# Mutating a nanobody against a HipA subdomain protein

The target is a HipA N-terminal subdomain 1 domain-containing protein from Bacillales.

Target sequence: MRMKPFELWLIWQNVETRQHYHVGRLLLEDGIYTFSYATNGYRRKLAEAMDNGYRPHLAFPDTNKTYTSRNLFGPFARRLPDSRRPDYPSVLRELGLSSDCTEIDILRATGGILATDSYEFVSPILVKN

Starting nanobody, numbered sequentially along the chain: EVQLVESGGGLVQPGGSLRLSCAASGRTSGIRNVGWFRQAPGKGRELVASIFTSINFPYYPDSVEGRFTISRDNAKRMVYLQMNSLRAEDTAVYYCAAAGPGGSSSESLYWGQGTQVTVSS

Predicted starting complex, target first:
């Protein structure tokens, strides 16, 4: 079975300055999702973001906590295309995804972008550690 | 299929500067992230800069922060690495790498052939 983690960074953009900040990290490893804020450092991380108007996501109010779940967290799952739409197979094909893709594959491919906020998930180049 | 070609390497004195270029061709629409790695003799490849294609968000490890700058020109399908204040420890083969939609691990990257950077007096 695959042993490497599946990792996405949560990016927030201050819409006034257009500056991007790495505020959080979503990891899937061994069937378990974890989410934590990017508290290791200041520059372009959670702390600088908060100094520039960012406030923690309402579903994850404790910035020092590592959140865990066997399912993709609801706030992130709601960012995915609705699987009930009639054109859903075409949506997956346009994203370059197979019919057996997972929610995290879709989140990575779409970035989880909504018109109502300035969050985006991006896939970093992983450095094994 | 994606092909990456690096250029701009060479011999430079300590404190000098070089600009590396990475030209991408082929099916580049799926690329999500482009990075620069380096490999000194006897060592593994080390990420030294990366940038996402969807947002202007560069990443640098501490060893090069403030000295290296990654940038991109999407219209020309180019990614650049500006290296300033070069030190002997920056001597390495520098590789351009690109991550597609299927993954960003080092095993899933498209790689260029590399360009040699030598910092010596």
């Amino acid at each position: 079975m695959r042993m490497k983690p599946f990792e996405l960074w949560l990016i927030w953009q201050n819409v006034e300055t257009r500056q991007h900040y790495h505020v959080g990290r979503l990891l899937l490893e061994d069937g378990i999702y974890t989410f934590s804020y990017a508290t290791n450092g200041y520059r372009r991380k959670l702390a600088e973001a908060m100094d520039n108007g960012y406030r923690p996501h309402l579903a994850f109010p404790d910035t020092n906590k590592t959140y865990t779940s066997r399912n993709l967290f609801g706030p992130f799952a709601r960012r995915l295309p609705d699987s009930r739409r009639p054109d859903y197979p075409s949506v997956l094909r346009e994203l370059g995804l197979s019919s057996d893709c997972t929610e995290i594959d879709i989140l990575r491919a779409t970035g989880g972008i909504l018109a109502t906020d300035s969050y985006e998930f991006v896939s970093p180049i992983l450095v094994k550690n | 299929e994606v092909q990456l070609v690096e250029s701009g390497g060479g011999l430079v004195q300590p404190g000098g500067s070089l600009r590396l270029s990475c030209a991408a061709s082929g099916r580049t629409s799926g690329i999500r992230n482009v990075g620069w790695f380096r490999q000194a003799p006897g060592k593994g490849r080390e990420l030294v800069a990366s940038i996402f294609t969807s947002i202007n968000f560069p990443y640098y490890p501490d060893s090069v922060e403030g000295r290296f700058t990654i940038s991109r020109d999407n219209a020309k399908r180019m990614v650049y690495l500006q290296m300033n204040s070069l030190r002997a420890e920056d001597t390495a083969v520098y590789y351009c790498a690109a991550a597609g939609p299927g993954g960003s691990s080092s095993e899933s990257l498209y790689w260029g052939q590399g360009t040699q950077v030598t910092v010596s007096s």

Every structure and binding outcome here comes from computation rather than experiment.

## The CDR loops

Does proline in place of the binder's Gly103, in CDR3, make it less effective at binding the target?

Prediction: No, it is about equally effective. The starting design remains the reference, the best design so far and the one on which each mutant is built. Gly103 only grazes the target's Arg108, and proline makes no lasting contact. Elsewhere, binder Phe57 gains contact with target Ile11, and binder Leu109 with target Ile125, without a net benefit.

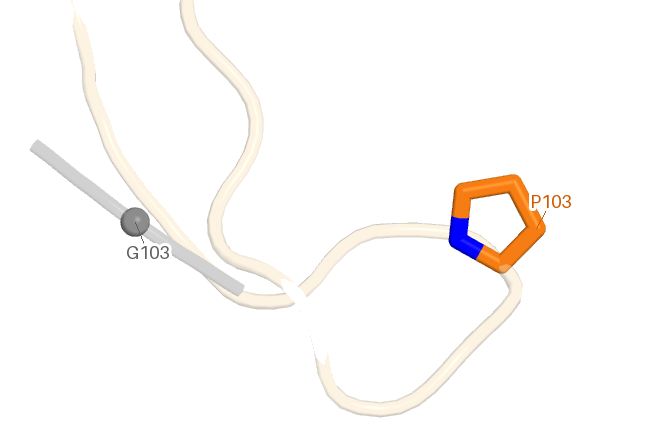
Proline in place of Gly103, with the old binder laid onto the new pose and no target residue near enough to draw; close-ups show old side chains in gray, new ones in orange and target residues in blue. Each close-up shows one of several predicted models, with close polar atoms joined by dashes; the discussion ignores those that don't recur across predictions.

In the computational model, does valine in place of Ile55, in CDR2, tighten or loosen the complex?

Prediction: Neither, and the reference stays. Both side chains rest against the target's Ile11 and His20. Valine is a carbon shorter but similarly branched and nonpolar, which seems to be enough for this patch.

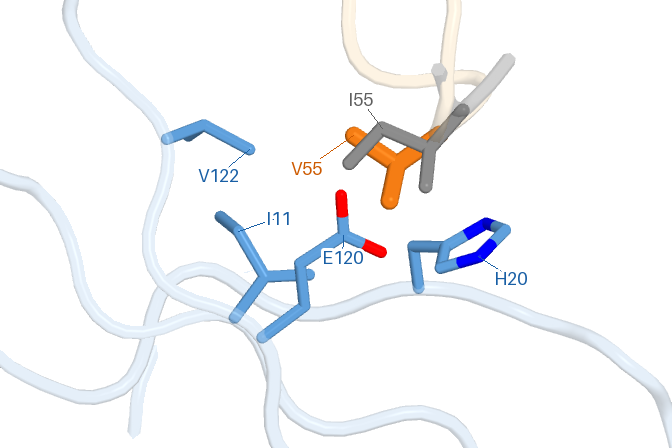
Valine in place of Ile55, with target Ile11, His20, Glu120 and Val122.

Is arginine in place of Gly35 in CDR1, together with aspartate in place of Ser105 in CDR3, harmful or helpful?

Prediction: Very harmful, apparently, and neither mutation is kept. In the reference, Gly35 just brushes the target's Ile125, and Ser105 has no consistent partner. The mutant cannot be placed reliably on the target, so there are no new contacts to explain the loss. Arginine may be too bulky for a space that held glycine, but either mutation could be responsible.

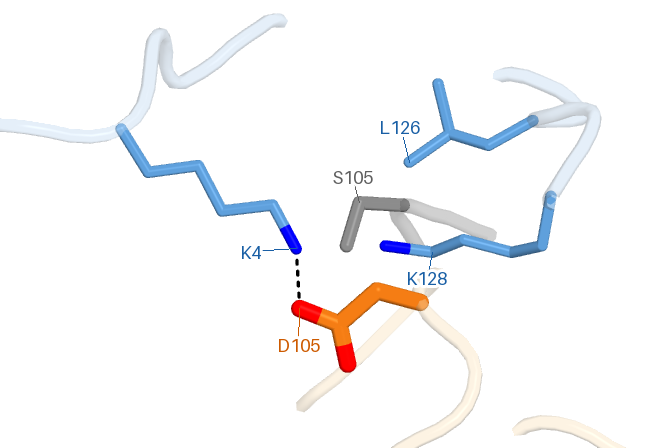
Aspartate in place of Ser105, with target Lys4, Leu126 and Lys128.

Does isoleucine in place of both Asn33 in CDR1 and Ser104 in CDR3 undermine what the reference already does well?

Prediction: Yes, severely, so the reference stands. Asn33 hydrogen-bonds to the backbone of the target's Ser123 and lies against its Ile125. Ser104 bonds through its side chain to target Ser123 and the backbone of Pro124, and pairs backbone to backbone with target Leu126. The mutant has no dependable binding arrangement. Isoleucine's side chain cannot form hydrogen bonds, which plausibly explains the loss, though the share of each position is unknown.

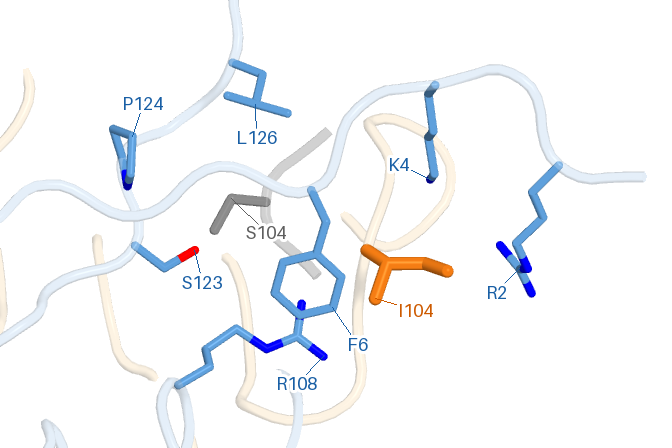
Isoleucine in place of Ser104, laid onto the earlier design's pose, with target residues including Ser123, Pro124 and Leu126.

## CDR2 and the target's strands

Does histidine in place of the binder's Asn56 make it less effective at binding?

Prediction: No, it is about as effective, and the reference is retained. Asparagine and histidine alike only skim the target's His20. With so little contact, the choice between these polar side chains seems to matter little.

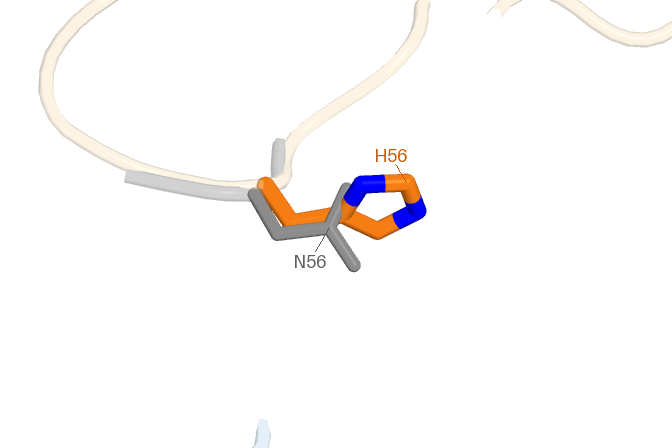
Histidine in place of Asn56, with no target residue close enough to be drawn.

Does proline in place of the binder's Ile55 tighten or loosen the modelled complex?

Prediction: It loosens the complex, so isoleucine stays. Proline keeps contact with the target's His20 and reaches Glu120 and Val122, but leaves Ile11, which binder Phe57 now touches. Since valine is tolerated here, smaller size alone is an unlikely cause. Proline's ring may constrain the loop awkwardly, or fit Ile11 less well than a branched side chain does.

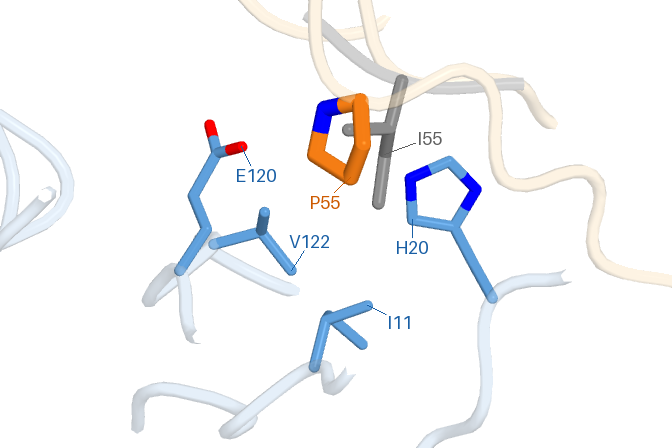
Proline in place of Ile55, with target Ile11, His20, Glu120 and Val122.

Is serine in place of the binder's Phe57 harmful or helpful?

Prediction: Apparently very harmful, and the mutation is dropped. The phenylalanine ring lies across the target's Trp9, His20, Tyr21, His22 and Arg44, whereas the serine mutant finds no convincing position on the target. Aromatic rings and arginine's flat end offer good surfaces for another ring, and a small polar side chain probably cannot cover them.

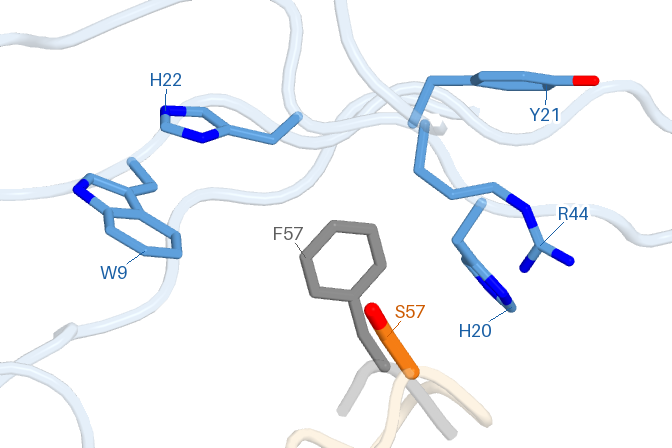
Serine in place of Phe57, with target Trp9, His20, Tyr21, His22 and Arg44.

Does leucine in place of the binder's Phe52 undermine the reference's hold on the target?

Prediction: Yes, greatly, and phenylalanine stays. Phe52 nestles against the target's Trp9, Val122, Ser123 and Pro124. With leucine, the binder's placement becomes too uncertain to read contacts from. Leucine is also hydrophobic, so this site seems to need more than that, perhaps the breadth and flatness of a ring beside tryptophan and proline.

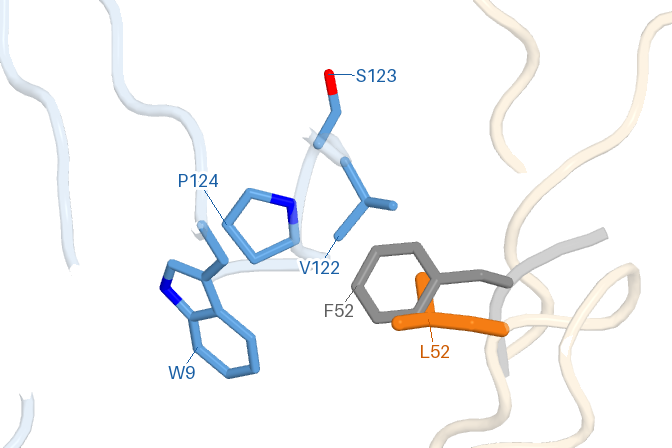
Leucine in place of Phe52, with target Trp9, Val122, Ser123 and Pro124.

## The target's Arg108 helix and C-terminal stretch

Does leucine in place of Pro101, in CDR3, render the binder less effective?

Prediction: No, more effective, and this mutant becomes the reference. Pro101 hardly reaches the target's Arg108, while Leu101 hydrogen-bonds to it through the binder's backbone. Because the leucine side chain does not make that bond, a reasonable inference is that removing proline's ring lets the loop settle closer to the helix.

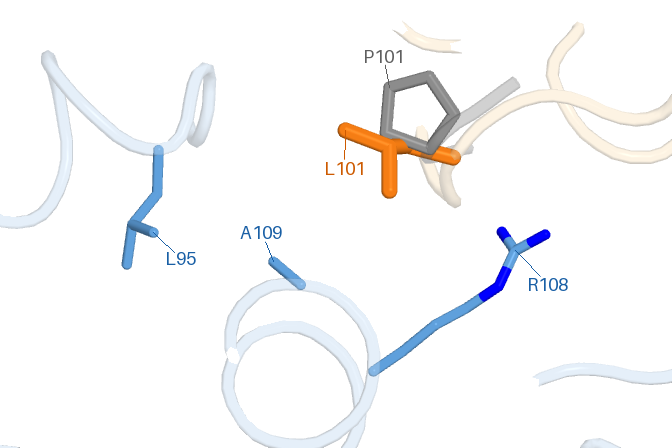
Leucine in place of Pro101, with target Leu95, Arg108 and Ala109.

In the model, does glutamate in place of Asn33, in CDR1, tighten or loosen the complex?

Prediction: It tightens the complex, and Glu33 joins Leu101 in the reference. Where asparagine bonds to the backbone of target Ser123, glutamate bonds to the backbone of Ile125, Leu126 and Val127, and also lies against Ile125 and Leu126. Its longer reach and negative charge probably suit the backbone NH groups exposed where a short helix begins.

The whole binder shifts as well. Its Arg32 gains a bond to the backbone of target Arg108, its Phe37 moves from target Ile125 to Leu126, and its Phe57 trades target Arg44 for Arg43. Leu101 loses its backbone bond to Arg108, so the gain may reflect the rearrangement as a whole.

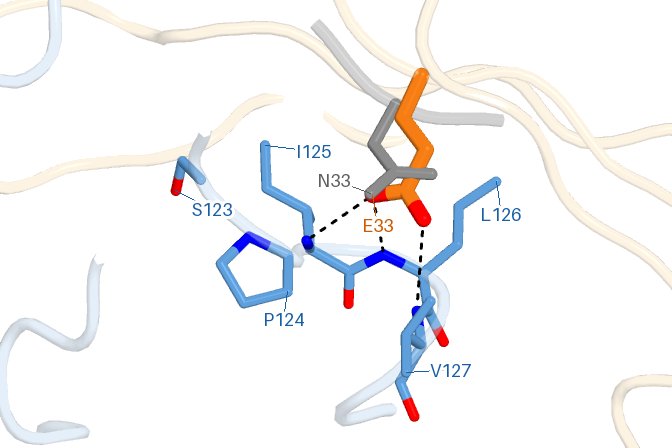
Glutamate in place of Asn33, with target Ser123, Pro124, Ile125, Leu126 and Val127.

## CDR2 and CDR3 across the interface

Is valine in place of Ile55, combined with tyrosine in place of Phe57, both in CDR2, harmful or helpful?

Prediction: Helpful, apparently, and both mutations enter the reference. Val55 keeps the target's Ile11 and His20 and exchanges Val122 for Glu120. Before the change, Phe57 touches target His20, Tyr21, His22 and Arg43; Tyr57 sits against Trp9, His22 and Arg44. The backbone of binder Asn56 also gains a hydrogen bond to target His20, and framework Glu65 forms a salt bridge with target Arg43.

Tyrosine preserves the ring and adds a hydroxyl, which may suit this partly polar surface. Valine alone makes little difference in the starting design, but the pose has since moved, so the credit belongs to the pair.

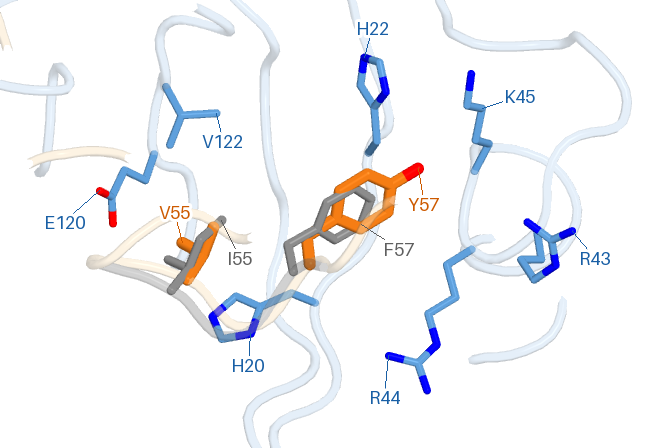
Tyrosine in place of Phe57 and valine in place of Ile55, with target residues including His20, His22, Arg43, Arg44 and Glu120.

Does aspartate in place of Asn56 in CDR2, along with proline in place of Gly103 in CDR3, undermine what the reference does well?

Prediction: No, the mutant keeps pace, though it is not carried forward. Asp56 retains the backbone hydrogen bond to target His20 and adds one to Arg44. Pro103 gives up glycine's backbone bond to target Arg108 and only brushes Gly96, while binder Ser105 loses its backbone bond to target Asp105. From this mutant alone, the mutations could be cancelling out or each doing little.

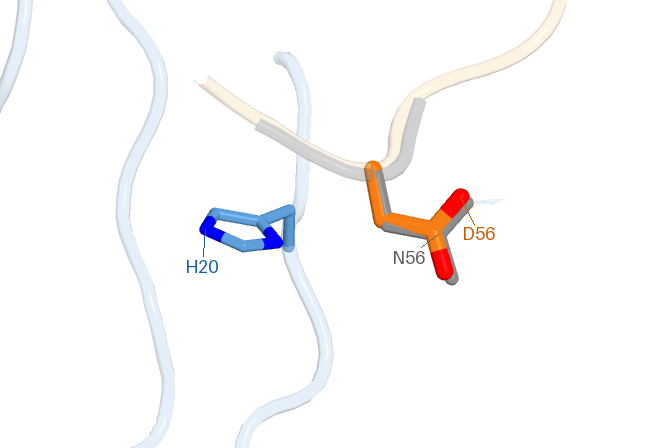
Aspartate in place of Asn56 in the double mutant, with target His20.

Does aspartate in place of Asn56, on its own, leave the binder less effective?

Prediction: No, it is about equally effective, and Asn56 stays. The backbone at this position again bonds to target Arg44 as well as His20, but the salt bridge from binder Glu65 to target Arg43 disappears. One polar contact may simply be standing in for another.

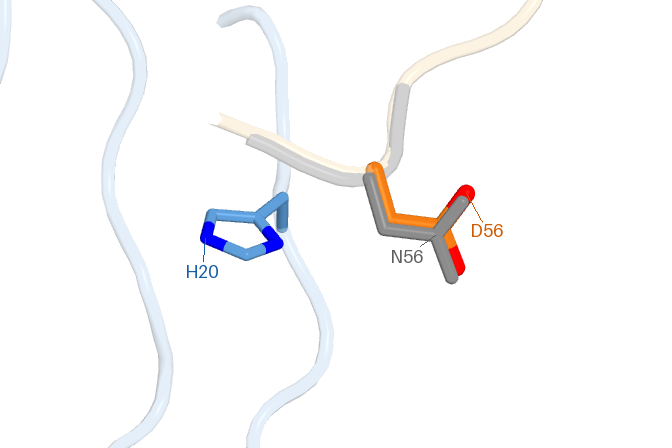
Aspartate in place of Asn56 alone, with target His20.

Does proline in place of the binder's Gly103, on its own, tighten or loosen the current modelled complex?

Prediction: Neither, so glycine remains. Proline again swaps the backbone bond to target Arg108 for a glancing contact with Gly96. Binder Ser105 and Ser106 lose their backbone bonds to target Asp105 and Arg108 respectively, while binder Arg32 gains packing against target Ala109. These CDR3 bonds appear dispensable or easily offset. With each mutation neutral alone, the preceding pair probably hides no large opposing effects.

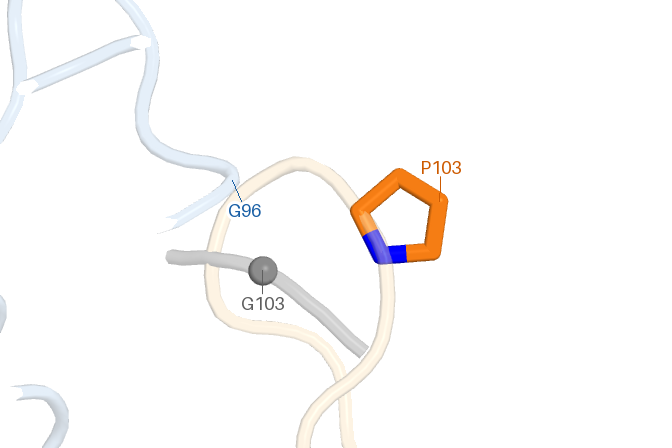
Proline in place of Gly103, with target Gly96.

Is phenylalanine in place of Tyr59, in CDR2, harmful or helpful?

Prediction: Neither, apparently, and the reference is unchanged. Either ring leans on the target's Val127. That contact is nonpolar, so the tyrosine hydroxyl seems to contribute little.

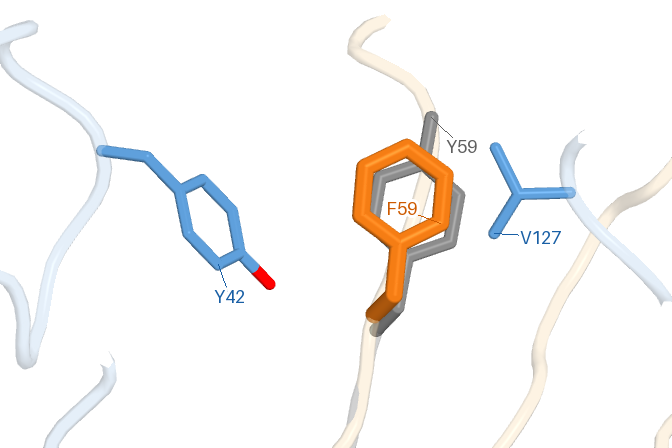
Phenylalanine in place of Tyr59, with target Tyr42 and Val127.

Does valine in place of Phe52 in CDR2, with tryptophan in place of Leu101 in CDR3, undermine the reference's fit to the target?

Prediction: Yes, by a wide margin, and neither is kept. Phe52 covers target Trp9, Val122 and Pro124, whereas valine reaches only Val122. Trp101 stays against target Arg108 but exchanges Ala109 for Ile125. Binder Arg32 loses its bonds to the target backbone at Arg108 and Ala109, as does Glu33 at Val127. New packing of binder Leu47 and Ser50 against target Leu126 does not make up the difference. The earlier leucine mutant makes the missing ring at position 52 a likely contributor, but tryptophan's bulk may also matter.

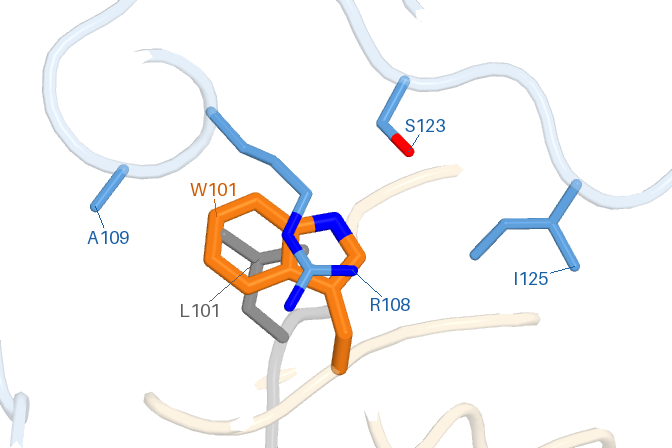
Tryptophan in place of Leu101, with target Arg108, Ala109, Ser123 and Ile125.

## The whole interface

The best design has glutamate in place of Asn33, valine in place of Ile55, tyrosine in place of Phe57 and leucine in place of Pro101. It is predicted to bind far better than the starting nanobody, and its interface is modelled with confidence.

Final sequence: EVQLVESGGGLVQPGGSLRLSCAASGRTSGIREVGWFRQAPGKGRELVASIFTSVNYPYYPDSVEGRFTISRDNAKRMVYLQMNSLRAEDTAVYYCAAAGLGGSSSESLYWGQGTQVTVSS

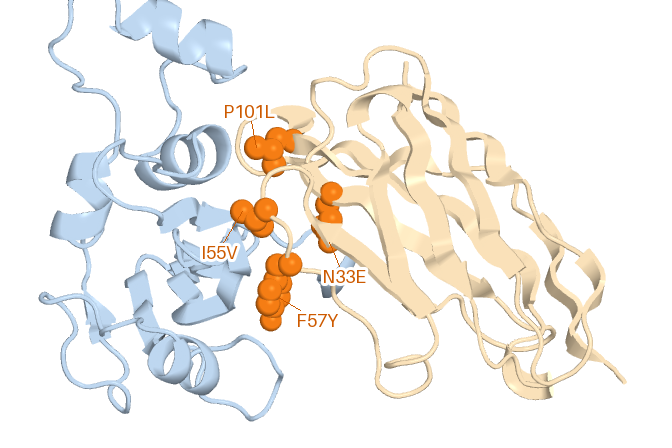
The whole final complex, with the target pale blue, the binder pale orange and the side chains that differ from the start as orange spheres.

The predictions favor aromatic rings in CDR2 around the target's Trp9: phenylalanine at binder position 52, facing target Val122 and Pro124, and tyrosine or phenylalanine at 57, facing target His22. Between them, position 55 suits a branched nonpolar side chain against target Ile11 and His20, with Val55 and Tyr57 the best pairing tried. They also favor glutamate at binder position 33, bonding to the target backbone from Ile125 to Val127, and leucine at 101 beside the Arg108 helix, whose backbone is held by binder Arg32.

Binder positions 56, 59 and 103 tolerate the mutations tried without a predicted gain. The predictions argue against removing the ring at 52 or 57 and against proline at 55 or 101. They also disfavor Arg35 with Asp105, Ile33 with Ile104, and Val52 with Trp101, each judged only as a pair of binder mutations.